# Shaping a minibinder against an HxlR-type helix-turn-helix protein

The target is a Mycobacteriales protein containing an HxlR-type helix-turn-helix domain, and the sequence used may represent only part of it. Its binding site is mostly helical, combining a long helix near the C-terminus with segments from the N-terminal region. The binder has 94 residues and begins by meeting this surface through helices 1, 2 and 5. All structures are predictions, and every effect on binding is computed from them rather than measured.

Target sequence: MQAGAYIDSVSESSTLAYDVFAKKCPSRQVFEHVTGKWGALVLGTLGTGPQRFGEIRAQVEGISDRMLTQTLRTLCDDGLAVRATASPAHPDYQLTDAGQVVAVAVRTLIAAVEAAMERGAGG

Starting binder: NKSSAFISFLLKFNKYLKKDEKEKKKLFEEFLSIEGLEKELKEFEKEYGKDSVITKLFRQLVEAAKKSEGNPAVIEIFVAYALLKIAVEFAPLQ

Structure prediction before any mutation:
């Protein structure tokens, strides 16, 4: 029971939000993977449907083949993406159900930040 | 289960962020006000239990929103951040 004093509610709120991810738990690593520049962008690209490696690369400006390979491997290891078996020479990548939820959440965070910037908070 | 309390709220919030400012002001009072967030917390408690990580994260969001004095831009960022944390916990990431 977290029956701390009312004064501690501010400290407890911010502390709990950070401490849940401060330790080396699997969710902390996944959070870092999906909030990184390449993870967020690749998730966003896959949010529109299955994509081939080259299609993802074309949409994520500046990403190298090595970075894209590593990013896709990480998302797959995290259970957020799968390599589709639509065979042949060029497999597609697509989001899992978990990946779809996370991709929506990532896009939502980006949208909230953009909305805050549009309010002229610090031009 | 796309109809879960968390997924429903996430999708509703995502759509809210895309509305123009007049629509956002109306919708904010409906579900992102302190009262609206407290109502949603009760849905989380009912579906996930009071002690689940998901419910605890949403409760932390509500407490942070109370301390922001209702500033919409601050609350929008807090909600988006909390929903991402919850999404990572909600998905069966094994």
């Amino acid at each position: 029971m977290q029956a701390g004093a009312y004064i501690d509610s501010v400290s407890e709120s911010s502390t709990l939000a950070y401490d849940v991810f401060a330790k080396k738990c699997p969710s902390r690593q996944v959070f870092e993977h999906v909030t990184g520049k390449w993870g967020a962008l690749v998730l966003g690209t896959l949010g529109t449907g299955p994509q081939r490696f080259g299609e993802i690369r074309a949409q994520v400006e500046g990403i190298s083949d090595r970075m894209l390979t590593q990013t896709l491997r990480t998302l797959c290891d995290d259970g957020l993406a799968v390599r589709a078996t639509a065979s042949p020479a060029h497999p597609d990548y697509q989001l899992t159900d978990a990946g779809q939820v996370v991709a929506v959440a990532v896009r939502t965070l980006i949208a909230a930040v953009e909305a805050a910037m549009e309010r002229g908070a610090g031009g | 289960n796309k109809s879960s309390a968390f997924i429903s709220f996430l999708l509703k919030f995502n759509k809210y962020l895309k509305k123009d400012e007049k629509e956002k002001k109306k919708l904010f009072e409906e579900f992102l006000s302190i009262e609206g967030l407290e109502k949603e917390l009760k849905e989380f408690e009912k579906e996930y239990g009071k002690d689940s990580v998901i419910t605890k994260l949403f409760r932390q969001l509500v407490e942070a929103a109370k301390k922001s004095e209702g500033n919409p831009a601050v609350i929008e960022i807090f909600v988006a951040y909390a929903l991402l944390k919850i999404a990572v916990e909600f998905a069966p990431l094994q």

At each step, a script edits the running best, and the resulting variant is compared with it.

## The face of helix 5

Step 1 makes the edit L84I in helix 5, where the binder's leucine rests against the target's Phe31, Ala105 and Val106. The modelled interface deteriorates sharply, and the starting design is retained. No reliable complex is predicted, so there are no new contacts to inspect. Isoleucine is as large and hydrophobic as leucine but branches closer to the backbone, which suggests that shape matters here.

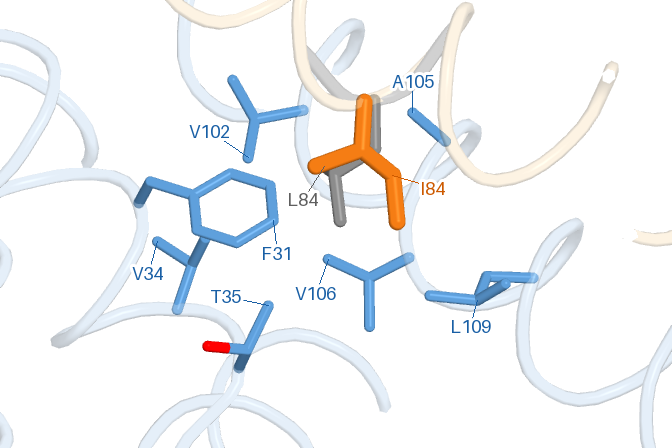
L84I, overlaid on the earlier pose near target Phe31, Ala105 and Val106, with the old side chain gray, the new one orange and target residues blue. In every panel, a dashed line is a polar contact in that particular model; a bond that most other predictions lack is treated as absent in the text.

Step 2 applies V88I one turn further along, to a valine that touches the target's Ser27, Val30 and Phe31. Computed binding goes up, and this variant becomes the running best. Ile88 keeps the same partners, so its extra carbon probably fills the available space more completely.

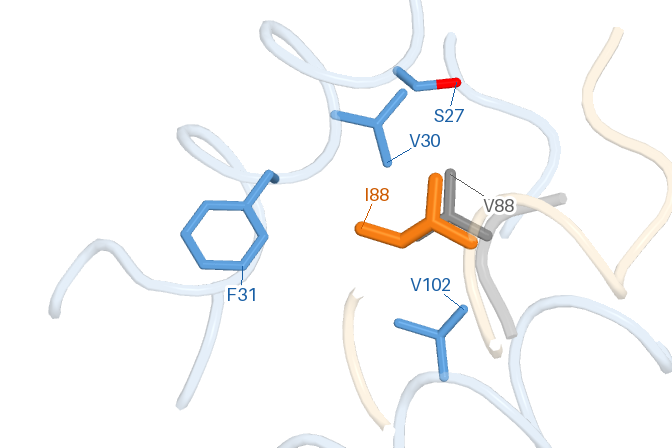
V88I beside target Ser27, Val30 and Phe31.

Step 3 combines I77E, K85R and I88V. Beforehand, the binder's Ile77 lies against target Ala112, Val113 and Ala116, Lys85 against Phe31, and Ile88 against Ser27, Val30 and Phe31. The result is a large predicted loss, and the edits are dropped. Glu77 now hydrogen-bonds to target Ser14, Arg85 bonds to the backbone of Phe21 and touches Cys25, and Val88 retains only Val30. The binder's Phe78 and Tyr81 also reach target Ala17. The binder appears to have shifted, gaining polar contacts that do not repay the lost hydrophobic ones, although no single edit can be blamed.

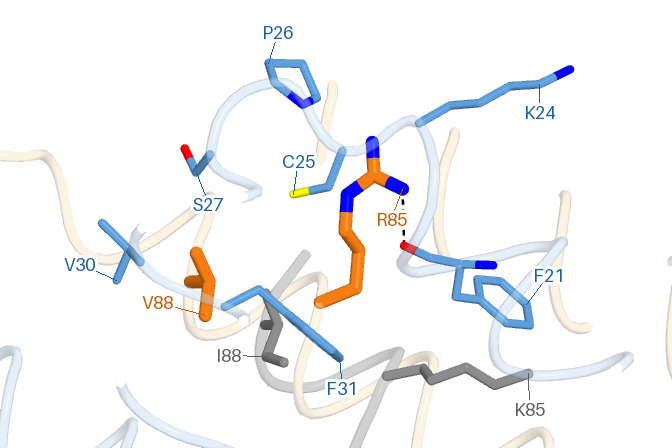
I88V and K85R with target Phe21, Cys25, Ser27, Val30 and Phe31.

In step 4, A80G removes the methyl group with which the binder's alanine meets target Leu109. The modelled interface improves, and Gly80 joins Ile88 in the running best. The glycine only grazes Leu109, but binder Leu10 gains contact with target Thr108, and binder Leu84 with Val34. Glycine usually destabilizes a helix, yet here its small size may let the surfaces settle closer together.

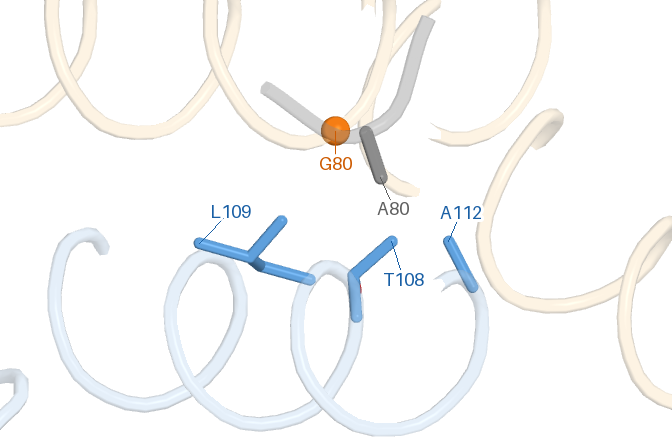
A80G opposite target Thr108, Leu109 and Ala112.

Step 5 brings together E76L, I77L and I88V. The binder's Glu76 forms a salt bridge with target Arg119, Ile77 touches Ala116, and Ile88 sits on Ser27, Val30 and Phe31. Computed binding falls steeply, leaving the running best unchanged. The variant has no dependable pose. The missing charge pair and the altered packing are both plausible causes, and this step cannot separate them.

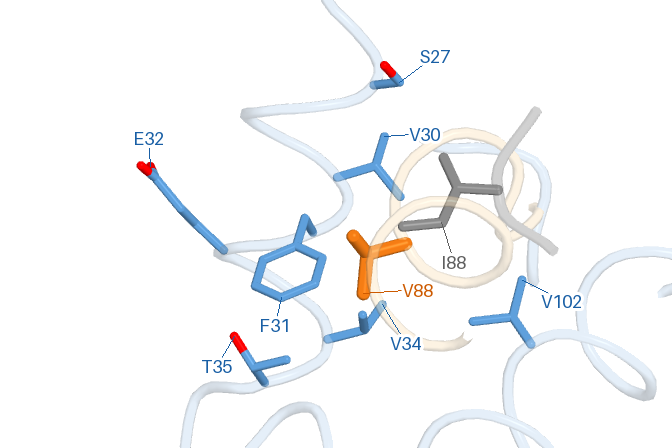
I88V, superimposed on the earlier pose, near target Ser27, Val30 and Phe31.

## Around the target's Thr108, Ser27 and Arg119

Step 6 introduces N14Q in helix 1, lengthening a binder side chain that hydrogen-bonds to target Thr108. The modelled interface is essentially unchanged, and the edit is not taken up. Gln14 gives up the bond and merely brushes target Val104, Arg107 and Thr108. The original bond therefore seems to contribute little, or else these light contacts compensate for it.

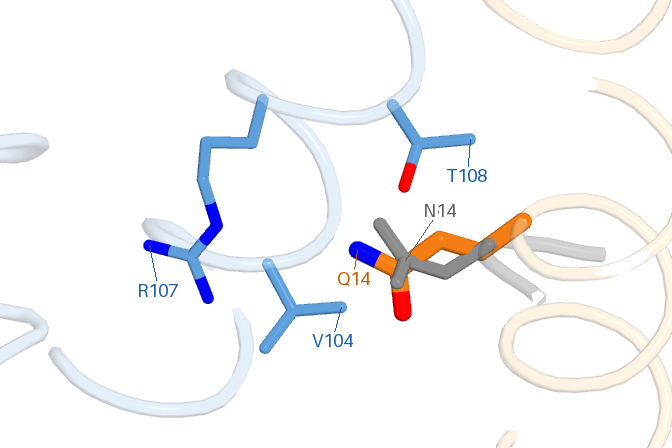
N14Q near target Val104, Arg107 and Thr108.

Step 7 is I88E, which puts a carboxylate where the binder's isoleucine contacts target Ser27, Val30 and Phe31. A large predicted loss follows, and Ile88 stays. The prediction cannot place this variant with confidence. Burying a charge against valine and phenylalanine would cost it its surrounding water, a likely reason why this position accepts valine and isoleucine but not glutamate.

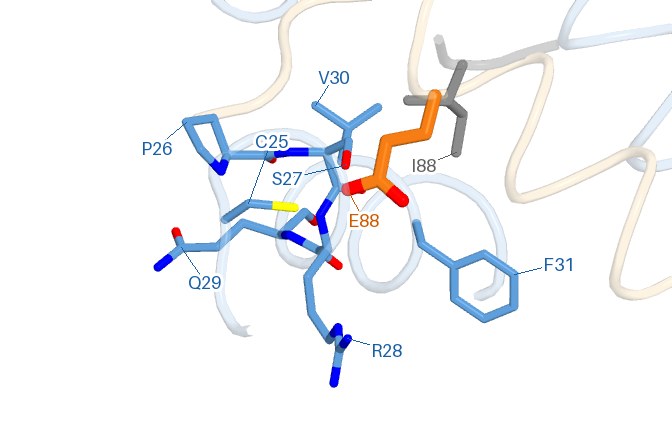
I88E, laid over the earlier pose, beside target Ser27, Val30 and Phe31.

In step 8, E89K reverses the charge of the neighbouring binder residue, a glutamate hydrogen-bonded to target Ser27. Computed binding goes down, and the edit is discarded. Lys89 makes only glancing contact with Ser27, while binder Leu84 loses target Val34. Glutamate can accept a hydrogen bond from the serine hydroxyl and the lysine side chain cannot, so the bond may help seat this end of the helix.

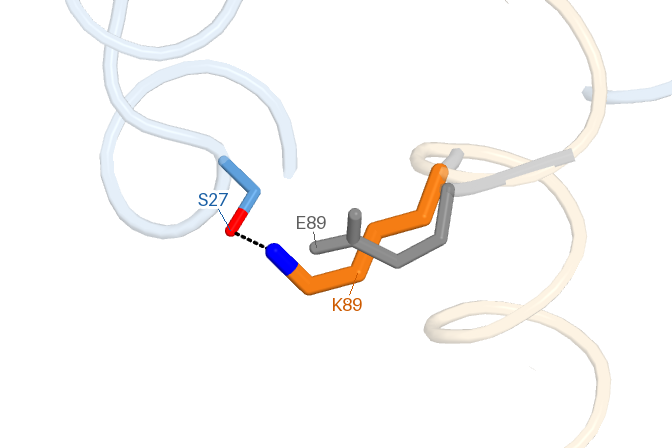
E89K at target Ser27, with the old binder laid onto the new pose.

Step 9 tests E76L alone, replacing the binder glutamate paired with target Arg119. The modelled interface deteriorates severely, so the glutamate is kept. No trustworthy binding arrangement emerges. Leucine cannot balance the arginine's charge, which points to the salt bridge as an anchor. This edit could by itself account for the loss in step 5, leaving the effect of I77L unknown.

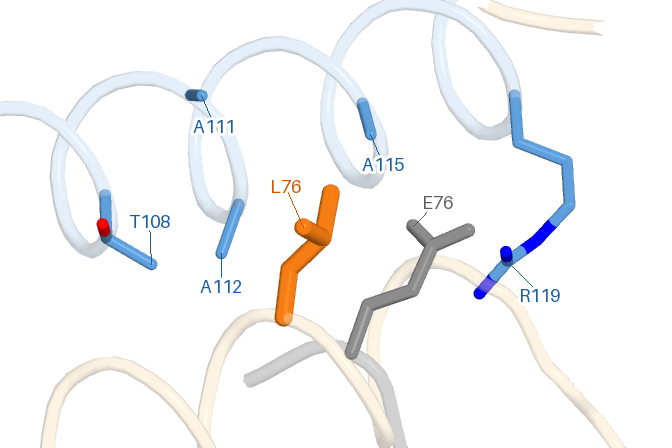
E76L near target Ala112, Ala115 and Arg119.

## Along the target's C-terminal helix

Step 10 makes the edit L10Y in helix 1, where the binder's leucine nestles against target Val104, Ala105 and Thr108. There is a large predicted loss, and the running best stands. With the pose uncertain, the cause can only be inferred: a rigid ring bearing a hydroxyl may be too bulky for such a close approach between helices.

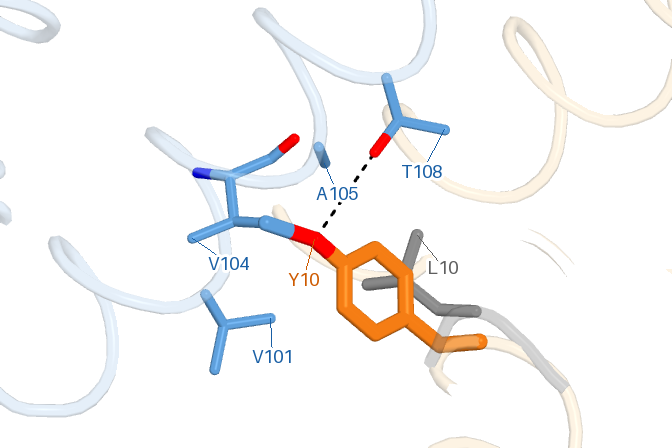
L10Y facing target Val104, Ala105 and Thr108.

Step 11 groups E21A, G80K and E89F. In the running best, binder Glu21 of helix 2 forms a salt bridge with target Arg119, Gly80 skims Leu109, and Glu89 hydrogen-bonds to Ser27. Computed binding drops heavily, and none of the edits is carried forward. No convincing complex is found. The variant removes polar partners at both ends of the site and places a long, charged side chain where there is probably little room, but the share of each edit is unresolved.

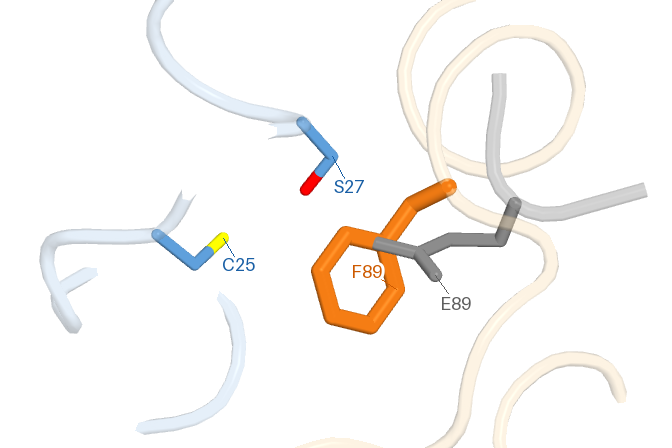
E89F, overlaid on the earlier pose, near target Cys25 and Ser27.

Step 12 uses E76M, offering flexible methionine in place of the binder glutamate that pairs with target Arg119. The modelled interface deteriorates greatly, and Glu76 remains. As with leucine, the binder finds no well-defined position. Similar losses with differently shaped neutral residues suggest that the negative charge is what counts.

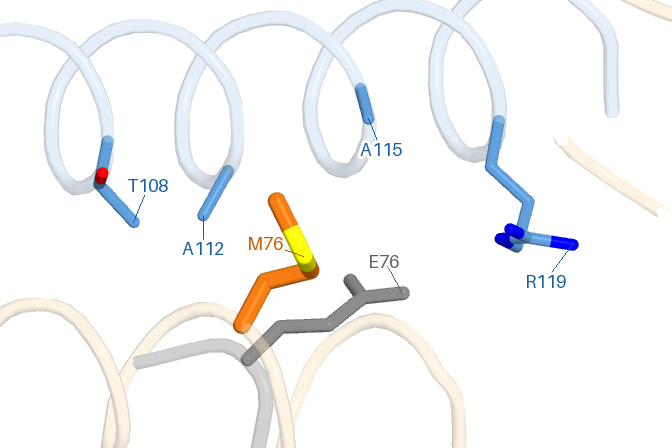
E76M near target Ala112, Ala115 and Arg119.

Step 13 applies L84Y to the binder leucine, which now contacts target Phe31, Val34, Ala105 and Val106. The predicted loss is large, and the edit is set aside. This variant also lacks a reliable pose. Taken with the isoleucine result, it implies a snug hydrophobic pocket that suits leucine and tolerates neither an earlier branch nor a large ring.

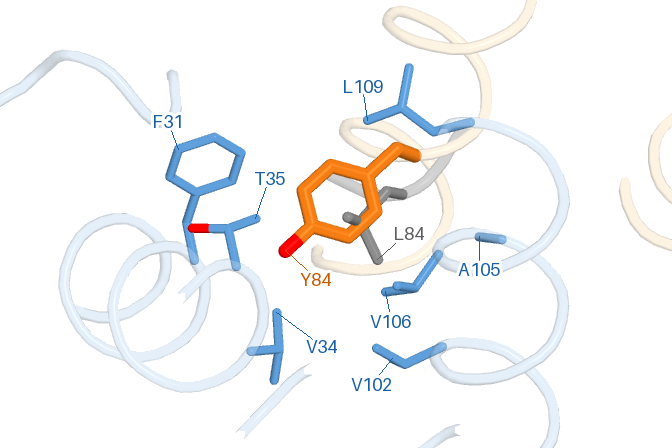
L84Y among target Phe31, Val34, Ala105 and Val106.

## The flanks of the interface

Step 14 combines N14Q, Y81I and P92L. The binder's Asn14 hydrogen-bonds to target Thr108, Tyr81 leans on Phe21 and Phe31, and Pro92, late in helix 5, has no consistent partner. This time there is a predicted gain, and all three edits enter the running best. Gln14 lightly touches target Val104, Arg107 and Thr108, Ile81 meets Leu109, and Leu92 covers Pro26 and Ser27, while binder Ala91 loses Ala98. Since N14Q alone made little difference, the gain probably involves the other edits, whose effects cannot be separated. Isoleucine may fit better beside Leu109, and leucine may both extend the contact surface and suit the helix better than proline.

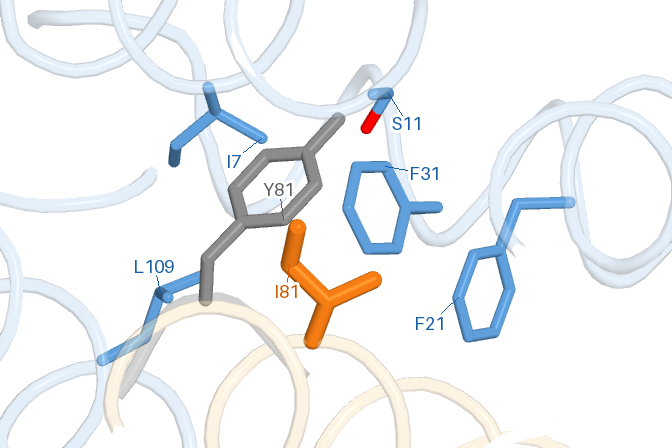
Y81I with target Phe21, Phe31 and Leu109.

Step 15 makes S3M, Q60K and E69G together. The binder's Ser3 and Glu69 lie in loops without persistent target contacts, and Gln60 in helix 4 just reaches target Leu16 and Val20. Computed binding holds about level, so the running best is retained. Met3 grazes target Val101, Lys60 brushes Leu16 and Asp19, and Gly69 stays out of contact. Binder Gln14 gains a hydrogen bond to target Thr108, while binder Leu57 and Lys85 lose Val20 and Phe21, respectively. These peripheral changes seem either minor or mutually offsetting.

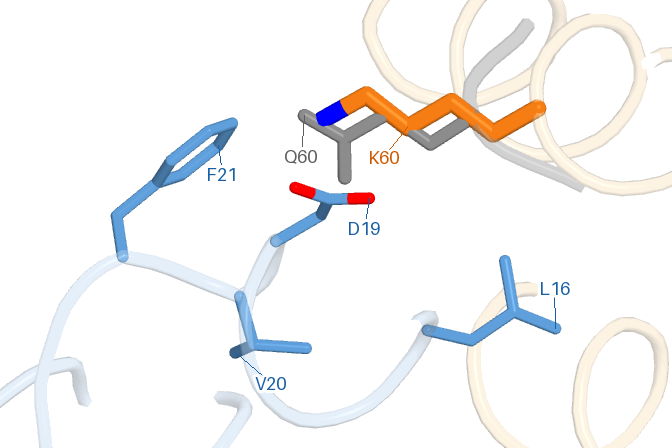
Q60K near target Leu16, Asp19 and Val20.

Step 16 introduces V53P in helix 4, at a binder position with no lasting contact with the target. The modelled interface shows no appreciable change, and the edit is not adopted. Pro53 also stays clear of the target. The contacts of binder Gln14, Leu57 and Lys85 shift just as in step 15, which suggests that they are marginal and vary between predictions.

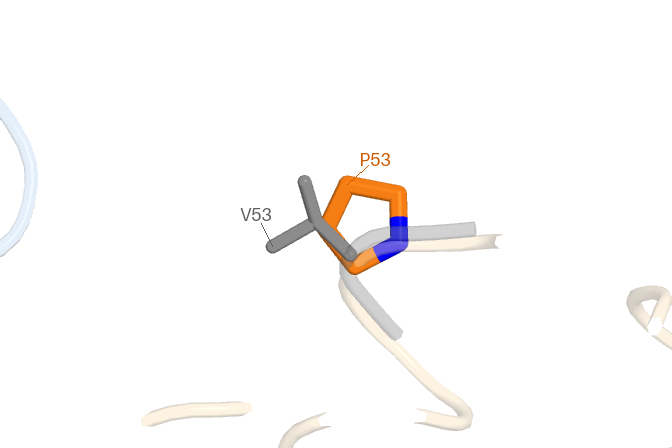
V53P, with no target residue close enough to be drawn.

## The complete interface

The best design overall comes from step 14 and carries N14Q, A80G, Y81I, V88I and P92L. Its interface is confidently predicted, and its computed binding is far better than that of the starting design.

Final binder: NKSSAFISFLLKFQKYLKKDEKEKKKLFEEFLSIEGLEKELKEFEKEYGKDSVITKLFRQLVEAAKKSEGNPAVIEIFVGIALLKIAIEFALLQ

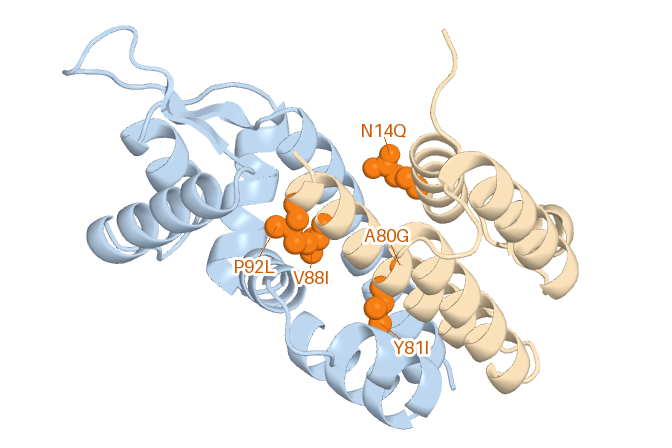
The whole final complex, with the target pale blue, the binder pale orange and side chains that differ from the start as orange spheres.

The predictions favor a closely fitted hydrophobic centre with polar anchors at either end. On the binder, that means leucine at 84 against target Phe31, Val34, Ala105 and Val106, isoleucine at 88 against Ser27, Val30 and Phe31, and leucine at 10 against Val104 and Ala105. Glycine is preferred to alanine at 80, while Ile81 and Leu92 are supported as part of a combination. Binder Glu76 should keep its salt bridge with target Arg119, and Glu89 its hydrogen bond to Ser27. Binder Glu21 also pairs with Arg119 and Ile77 adds hydrophobic contact, although neither is tested alone. Position 14 accepts asparagine or glutamine, and the outlying positions tried appear to matter little.

The changes to avoid, according to these predictions, are tyrosine at binder position 10 or 84, isoleucine at 84, a negative charge at 88, a hydrophobic replacement at 76 and a charge reversal at 89.